# Shaping an antibody interface against a bacterial 4Fe-4S domain protein

The target is a 4Fe-4S Mo/W bis-MGD-type domain-containing protein from the Terrabacteria group, possibly just one domain of it.

Target sequence: MSSNERKVTCLVCPRGCIMTVTSDLKVSGNFCARGIPYALQEVKEPKRNLTYVVKVAGKETPLPVRTDEMIAKHLIPEVVKILRQTVVQAPVAFNAVIIENVLGTGVNIISSAELK

Starting antibody Fv: VH: QVQLVQSGAEVKKPGASVKVSCKASGYTQNSLDAHWVRQAPGQGLEWMGRIIPLLGDTKYAPRLQDRVTMTRDTSTSTVYMELSSLRSEDTAVYYCARPGVQGRLYWGQGTTVTVSS VL: DVVMTQSPLSLPVTLGQPASISCKSSQSLLSSNGKTLLNWFQQRPGQSPRRLIYEASKRVSGVPDRFSGSGSGTDFTLKISRVEAEDVGVYYCMQSLEFPHTFGQGTRLEIK

Co-folded model of the target and the binder:
């Protein structure tokens, strides 16, 4: 039984609960109910938020951007490759969608600042 | 300002291939998707597939997957759609579309492909 | 494939009056990230399509505010609060949740 268990550190809050997920997808060790869906997602497909910057046409200061939802961890290298080659033009509103549905994931890349 | 300019109209026989180009001017982001959508005469829109020019990554509609190939030339900001083994039902206007920011899509003018014997 | 069904297929409207177009999907368009991936397009006579709405209710930059989208799950509506002569054309819904992306059949809007 223990050889078929996986330990997952909860990242939902600063408590950092150490949870156990069994091969039949039962979760234990969570302090609150939010730990259960987090642990299940982590063993199936780890996801992360991403923050980055993109170039602005005609300006030296880049525009900060972020994912609006978590994105599959294994896709992050390709998303970064995309963002390194992305150039935007002013104006850009705060939270404006810079890249819609990146890689078909349903995740948008949105602006973290206003660009006039 | 962004313009997508497509190659000219084509007349083809069944069994031939066609390759349509879509060149962007004022659009320098090879990292963003390029989509192809077609419209048969008097009919609605059909999504054919998309390419991410920076990566060369493609997704095709399953109905067309064995006959469609999408490619790009990043140095000229051009994407291509090639459809092989043409049939009369492939007669349509073929559009390219590329995203901008804030939900905007830029569309080419369309390329009429006529397949007739 | 997700089937998109529009109604009505033909919509005659008096200039200045509201118009409403329905779109139904064969499955929920709610993504695992909490977004509803439903789009609305307009195609004026002789022109390329133009996106009006994305994510069910977000208006594309530059689209007049008389256009609005609503709905969730499988039922969606595009509304035009006051129809203008330039609104004549065919309107399509499209889902972008799954490949292949799929369109509805189109709704032809005409001024009576």
């Amino acid at each position: 039984m223990s050889s078929n268990e996986r330990k997952v550190t909860c990242l939902v809050c600063p408590r950092g609960c150490i949870m156990t997920v069994t091969s039949d997808l039962k979760v234990s060790g969570n302090f609150c109910a939010r730990g259960i869906p987090y642990a299940l997602q982590e063993v199936k497909e780890p996801k992360r938020n991403l923050t980055y910057v993109v170039k602005v046409a005609g300006k030296e200061t880049p525009l900060p951007v972020r994912t609006d939802e978590m994105i599959a961890k294994h896709l992050i290298p390709e998303v970064v490759k995309i963002l390194r080659q992305t150039v935007v033009q002013a104006p850009v509103a705060f939270n404006a969608v810079i890249i819609e549905n990146v890689l078909g994931t349903g995740v948008n890349i949105i602006s973290s600042a206003e660009l006039k | 300002q962004v313009q997508l300019v497509q190659s000219g109209a084509e007349v083809k026989k069944p069994g031939a291939s066609v390759k349509v180009s879509c060149k962007a001017s004022g659009y320098t982001q090879n990292s963003l998707d390029a989509h192809w959508v077609r419209q048969a005469p008097g009919q609605g829109l059909e999504w054919m597939g998309r390419i991410i020019p920076l990566l060369g990554d493609t997704k095709y509609a399953p109905r067309l997957q064995d006959r469609v190939t999408m490619t790009r030339d990043t140095s000229t900001s051009t994407v291509y759609m090639e459809l092989s083994s043409l049939r009369s039902e492939d007669t349509a206007v073929y559009y390219c579309a590329r995203p901008g920011v804030q939900g905007r899509l830029y569309w080419g003018q369309g390329t009429t492909v006529t397949v007739s014997s | 494939d997700v089937v998109m069904t529009q109604s009505p297929l033909s919509l005659p409207v008096t200039l200045g009056q509201p118009a409403s177009i329905s779109c139904k999907s064969s499955q929920s368009l709610l993504s695992s990230n909490g977004k509803t991936l439903l789009n609305w397009f307009q195609q004026r006579p002789g022109q390329s399509p133009r996106r009006l709405i994305y994510e069910a209710s977000k208006r594309v930059s530059g689209v007049p505010d008389r256009f609005s989208g609503s709905g969730s799950g499988t039922d969606f509506t595009l509304k035009i609060s006051r129809v203008e002569a330039e609104d004549v054309g065919v309107y399509y819904c499209m889902q972008s949740l799954e490949f292949p992306h799929t369109f509805g059949q189109g709704t032809r809007l005409e001024i009576k």

The site combines a helical face, including Glu78, Lys81, Ile82 and Gln85, with loops offering hydrophobic side chains (Val87, Ile98, Ile99, Leu103) and acidic ones (Asp68, Glu69, Glu100).

Antibody residues carry H: or L: for the heavy or light chain, and target residues have no prefix. Numbering runs sequentially along each chain. Each design adds swaps to the incumbent, the best design so far. All structures and binding effects here are computed rather than measured.

## Design 1

H:Tyr27Phe/H:Gln29Asn/H:Gly56Asp/H:Pro99His is expected to be a stronger binder and becomes the incumbent. H:Phe27 rests against Val87 and Gln89, whereas the tyrosine had no lasting contact. H:Asn29 keeps the hydrogen bond to the Val87 backbone and shifts its packing to Thr86. H:Asp56 finds no partner and H:His99 only grazes Glu100, so CDR-H1 is the likeliest source of the gain, though no swap is isolated.

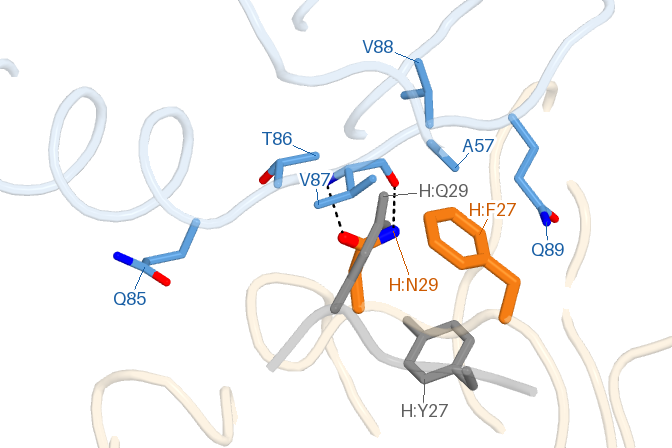
H:Gln29Asn and H:Tyr27Phe near Thr86, Val87 and Gln89, with old side chains gray, new ones orange and target residues blue. Here and below, any dashes link polar atoms that lie close in one sampled model; some don't hold up in repeat predictions, and the text doesn't count them.

## Design 2

With H:Leu32Trp/H:Leu54Asp/L:Asn33Phe/L:Tyr54Lys, the modelled interface deteriorates sharply. H:Asp54 gives up the leucine's packing against Lys81, Ile82 and Gln85, L:Phe33 loses a hydrogen bond to the Thr105 backbone, and L:Lys54 only skims Glu100. H:Trp32 still meets Ile99, and new contacts form with Leu103, but these apparently cannot offset the losses.

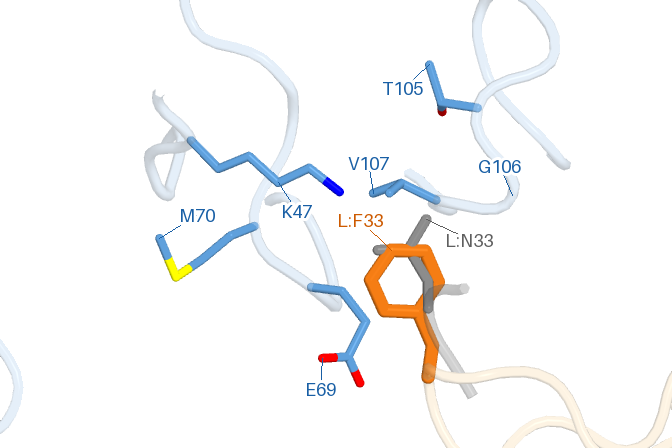
L:Asn33Phe beside Glu69, Gly106 and Val107.

## Design 3

L:Asn33Tyr alone is predicted to be harmful. The ring keeps Glu69 and reaches Lys47, Met70 and Val107, but drops the hydrogen bond to the Thr105 backbone. A small polar residue seems to suit this spot better, even though it touches fewer neighbors.

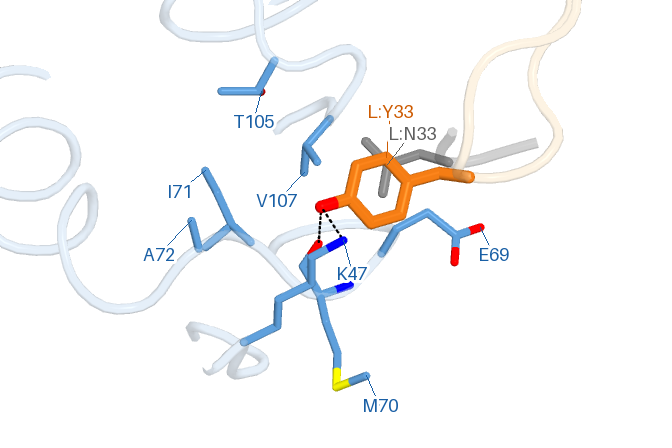
L:Asn33Tyr among Lys47, Glu69, Met70 and Val107.

## Design 4

L:Ser96Thr scores level with the incumbent and is not kept. Both residues merely brush Asn101, leaving the added methyl group little to do. Elsewhere, H:Val101 loses its contact with Ile98 at no evident cost.

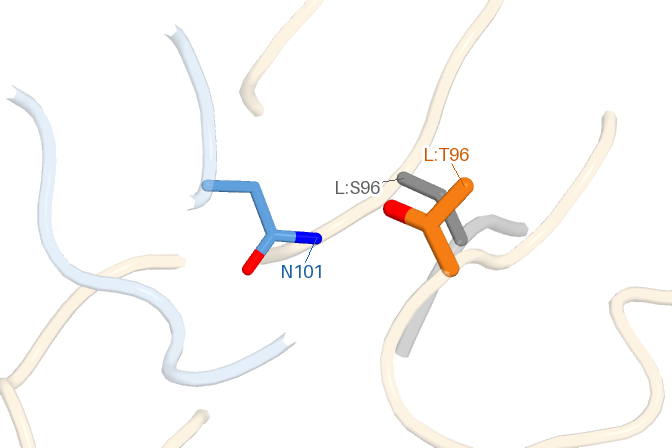
L:Ser96Thr next to Asn101.

## Design 5

H:Ser31Arg/H:Leu55Tyr/H:Gly100Asp/L:Lys35Asp is expected to be a much weaker binder. It cannot be placed reliably on the target, so only the old contacts offer clues. L:Lys35 formed a salt bridge with Asp68, which an aspartate would probably repel. Larger residues at H:31 and H:55 might also crowd Ile82.

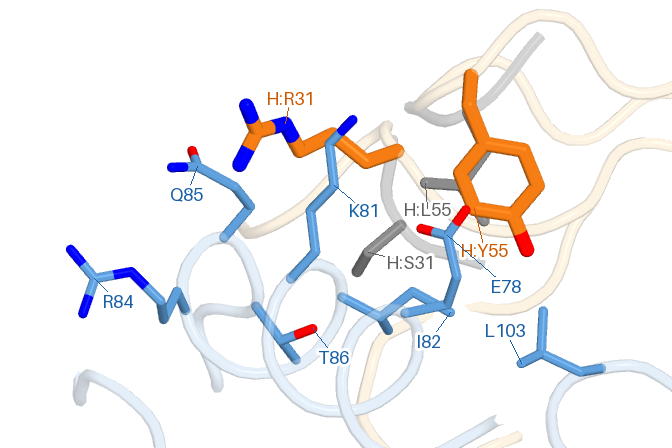
H:Leu55Tyr and H:Ser31Arg, overlaid on the incumbent's pose near Lys81, Ile82 and Thr86.

## Design 6

H:Leu32Lys is predicted to be harmless but no help, so leucine stays. Packing against Ile99 gives way to a hydrogen bond with the Ile98 backbone, apparently an even trade.

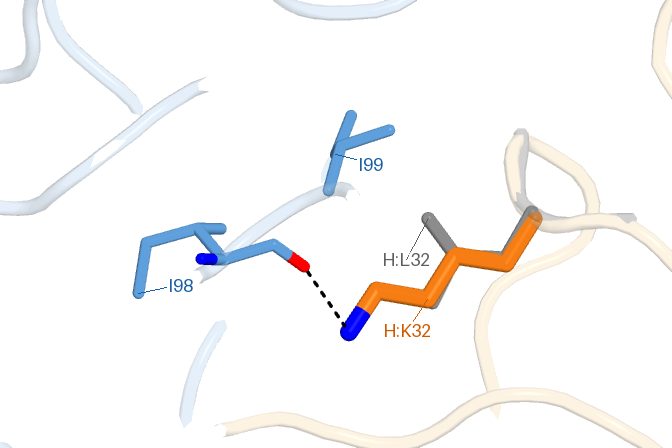
H:Leu32Lys beside Ile98 and Ile99.

## Design 7

H:Ser31Val scores below the incumbent. Serine touches Ile82 and hydrogen-bonds to Thr86, while valine lies against Ile82, Gln85 and Thr86 with no hydroxyl to offer. This position may prefer polarity to extra hydrophobic surface.

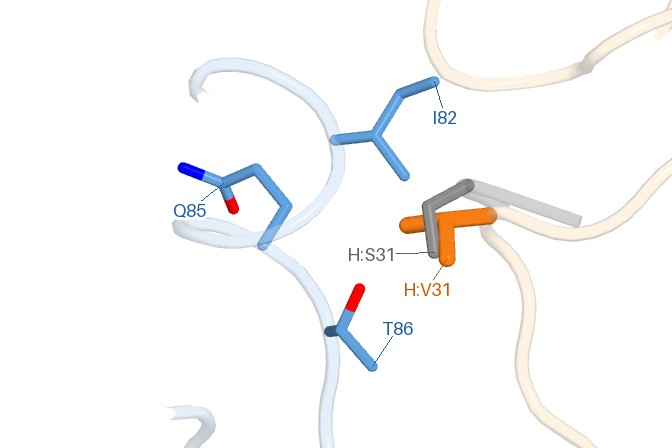
H:Ser31Val with Ile82, Gln85 and Thr86.

## Design 8

H:Leu32Val/H:Gln102Leu/H:Gly103Tyr/L:Lys35Val is predicted to be very harmful, and no dependable pose emerges. Valine cannot reproduce the bonds from L:Lys35 to Asp68 and the Gly106 backbone, and tyrosine may not fit where H:Gly103 sat near Glu100. The four effects cannot be separated here.

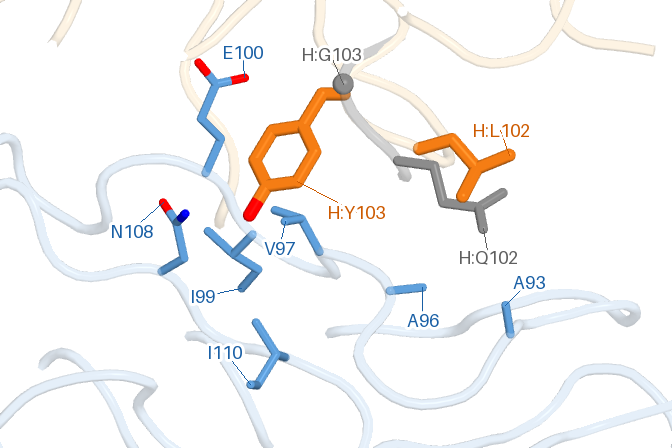
H:Gln102Leu and H:Gly103Tyr, overlaid on the incumbent's pose near Val97, Ile99 and Glu100.

## Design 9

H:Gln102Ile scores about the same as the incumbent, which stays. The pose shifts, and the residue's main-chain hydrogen bond moves from Val97 to Ile98, against which the isoleucine also packs. H:Asn29 switches its hydrogen bonding to Ile82 and Thr86. A bond between backbones needs no particular side chain, which may explain the tolerance.

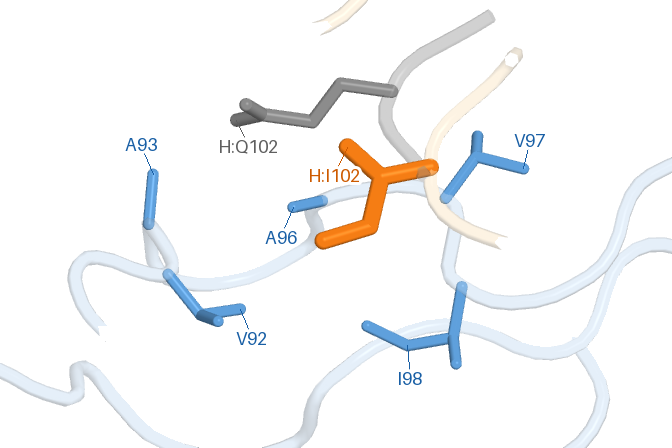
H:Gln102Ile near Ala96, Val97 and Ile98.

## Design 10

With H:Ser31Asp, the modelled interface improves, giving a new incumbent. The aspartate's own contacts do not explain this: it loses serine's bond to Thr86 and only grazes Ile82 and Gln85.

Its neighbors rearrange, however. H:Thr28 takes over Val87 from H:Phe27, while H:Asn29 leaves the Val87 backbone to bond with that of Ile82 and lean on Gln85. The benefit plausibly comes from how the whole loop settles.

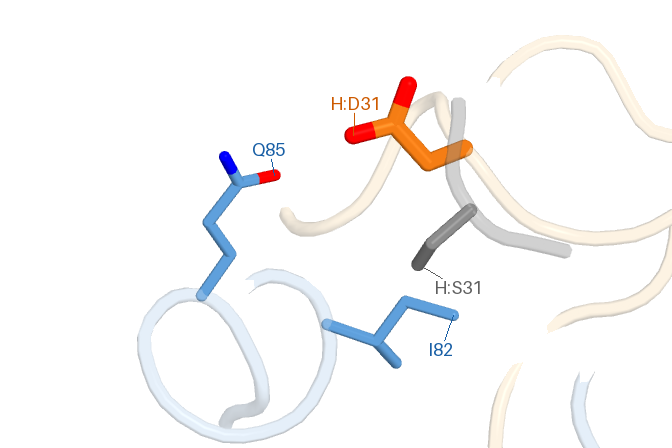
H:Ser31Asp near Ile82 and Gln85, with the old binder overlaid on the new pose.

## Design 11

H:Gln102Leu is predicted to be neutral and is not adopted. Leucine loses glutamine's contact with Val88 and its hydrogen bond to the Gln89 backbone, but keeps the main-chain bond to Ile98. New packing between H:Val101 and Ile98 may compensate.

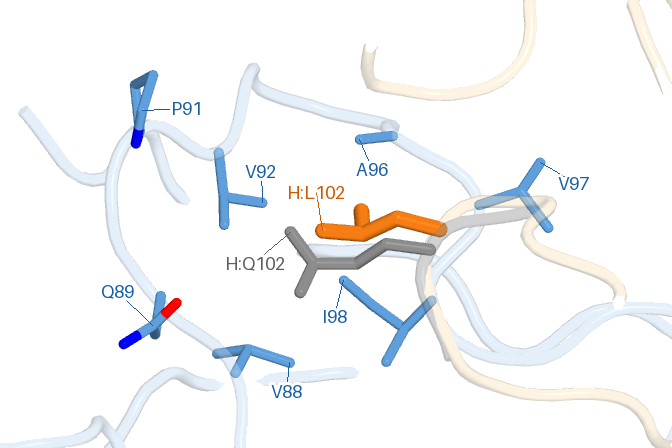
H:Gln102Leu among Val88, Gln89 and Ile98.

## Design 12

H:Asn29Tyr/H:Leu32Asn/H:Leu54Phe/L:Tyr54Lys scores far below the incumbent. H:Tyr29 replaces two hydrogen bonds with packing against Ile82 and Ile99. H:Asn32 and H:Phe54 both let go of Ile82, although the asparagine bonds to the Leu103 backbone, and L:Lys54 scarcely reaches Val97 and Glu100. Polar and hydrophobic losses probably add up.

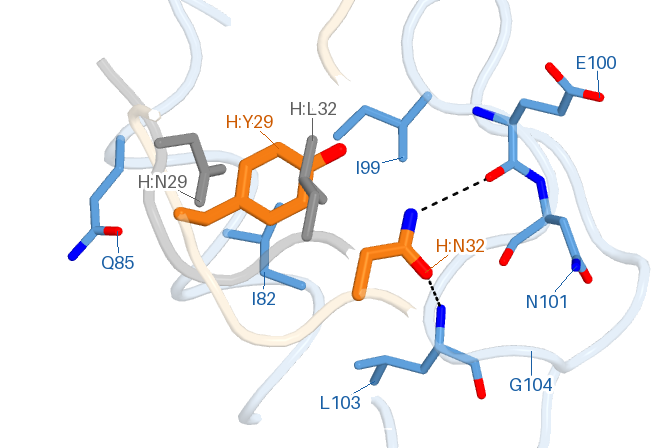
H:Asn29Tyr and H:Leu32Asn near Ile82, Ile99 and Leu103.

## Design 13

H:Leu32Ile/H:Ile52Thr/H:Leu55Val/L:Lys35Arg is expected to be a far weaker binder. Arginine preserves the lysine's contacts with Asp68, Gly106 and Asn108, and H:Thr52 still meets Leu103. However, H:Ile32 draws back from Ile82 and H:Val55 from Glu78 and Leu103. Several modest changes may together loosen the hydrophobic patch, though a cost from arginine cannot be excluded.

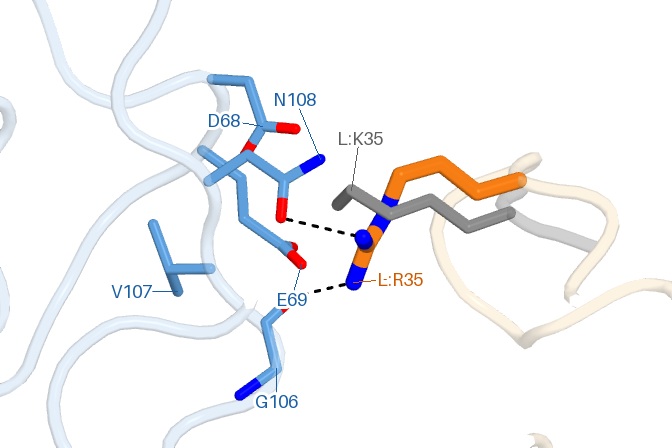
L:Lys35Arg with Asp68, Gly106 and Asn108.

## Design 14

Under H:Asn29Asp/H:Leu32Asp/H:Leu55Asn/L:Lys58Glu, the modelled interface deteriorates badly, leaving the pose too uncertain to read. Polar residues replace the leucines that covered Ile82 and Leu103, and L:Lys58, formerly against Val97, reverses its charge. Added negative charge probably also sits poorly near Glu78 and Glu100.

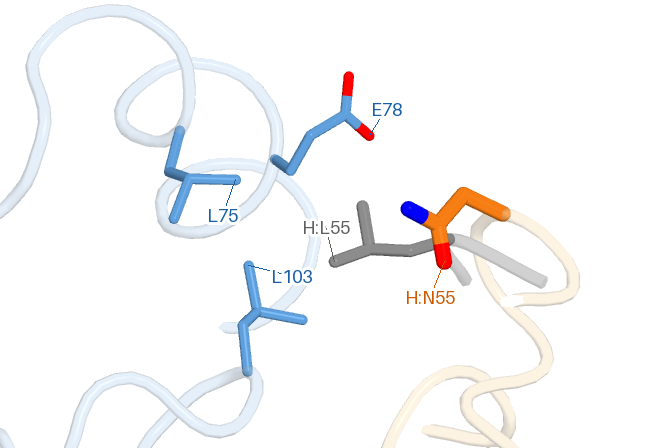
H:Leu55Asn, overlaid on the incumbent's pose near Leu75, Glu78 and Leu103.

## Design 15

H:Thr28Ser makes no real difference to predicted binding, and threonine stays. Serine lies against Val87 just as threonine does, suggesting that the methyl group is dispensable.

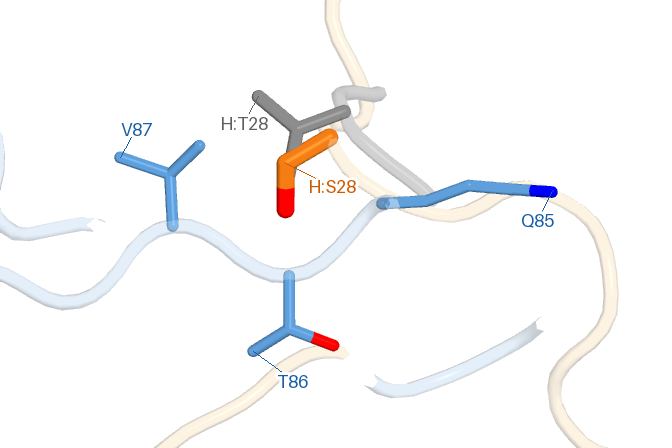
H:Thr28Ser beside Thr86 and Val87.

## Design 16

H:Leu54Ile/H:Arg104Ala/L:Asn33Ser/L:Tyr54Phe scores on a par with the incumbent without replacing it. H:Ile54 keeps Glu78 and trades Ile82 and Leu103 for Lys81. L:Ser33 hydrogen-bonds to Glu69 instead of the Gly106 backbone, and L:Phe54 retains Val97 and Glu100. H:Arg104 hardly touched Gln89 anyway. Preserving each contact residue's chemical character seems to be enough here.

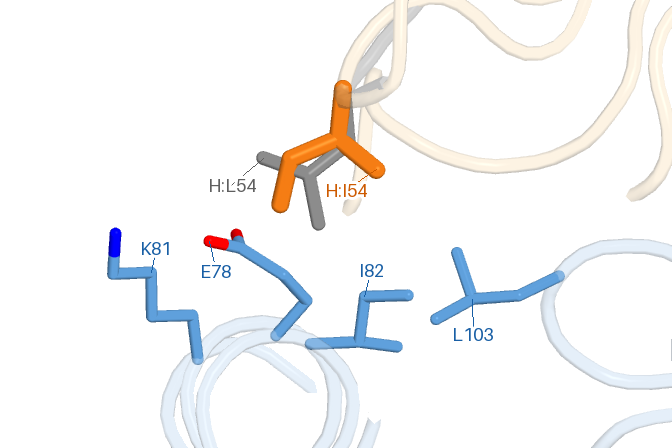
H:Leu54Ile among Glu78, Lys81, Ile82 and Leu103.

## Design 17

H:Leu55Val alone is predicted to be harmless, and the incumbent stands. Valine still reaches Glu78 and Leu103, although neighboring H:Leu54 loses Leu103. The large drop in design 13 therefore probably comes from its other swaps or from the combination.

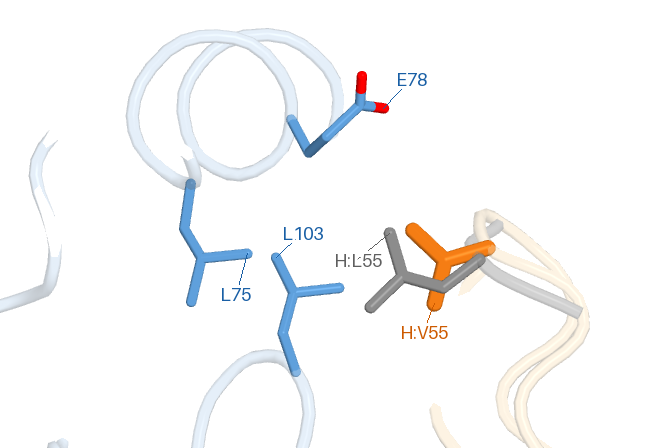
H:Leu55Val near Leu75, Glu78 and Leu103.

## The final design

Design 10 is the overall best, carrying H:Tyr27Phe/H:Gln29Asn/H:Ser31Asp/H:Gly56Asp/H:Pro99His. It scores far above the starting antibody, with a confidently modelled interface.

Final sequence: VH: QVQLVQSGAEVKKPGASVKVSCKASGFTNNDLDAHWVRQAPGQGLEWMGRIIPLLDDTKYAPRLQDRVTMTRDTSTSTVYMELSSLRSEDTAVYYCARHGVQGRLYWGQGTTVTVSS VL: DVVMTQSPLSLPVTLGQPASISCKSSQSLLSSNGKTLLNWFQQRPGQSPRRLIYEASKRVSGVPDRFSGSGSGTDFTLKISRVEAEDVGVYYCMQSLEFPHTFGQGTRLEIK

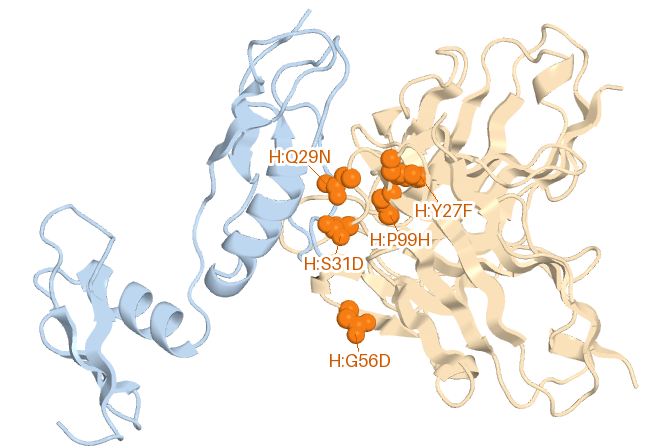
The final complex, with the target pale blue, the binder pale orange and side chains that differ from the start as orange spheres.

## What this target wants

The predictions favor a compact, polar stretch of CDR-H1 at the end of the helix. H:Asn29 bonds to Ile82 and Thr86, threonine or serine at H:28 meets Val87, and aspartate outperforms serine and valine at H:31. Alongside, H:Leu32, H:Ile52, H:Leu54 and H:Leu55 cover Ile82 and Leu103 with aliphatic side chains. H:102 bonds through its backbone and accepts glutamine, leucine or isoleucine.

In the light chain, the favored designs pair L:Lys35 with Asp68 and L:Arg51 with Glu100, keep a small polar residue at L:33, and lay an aromatic ring at L:54 against Val97 and Glu100.

The predictions argue against an aromatic ring at L:33 or valine at H:31. Removing the positive charge at L:35, putting lysine at L:54 or altering several residues of the hydrophobic patch at once also looks risky, though that evidence comes only from combined swaps.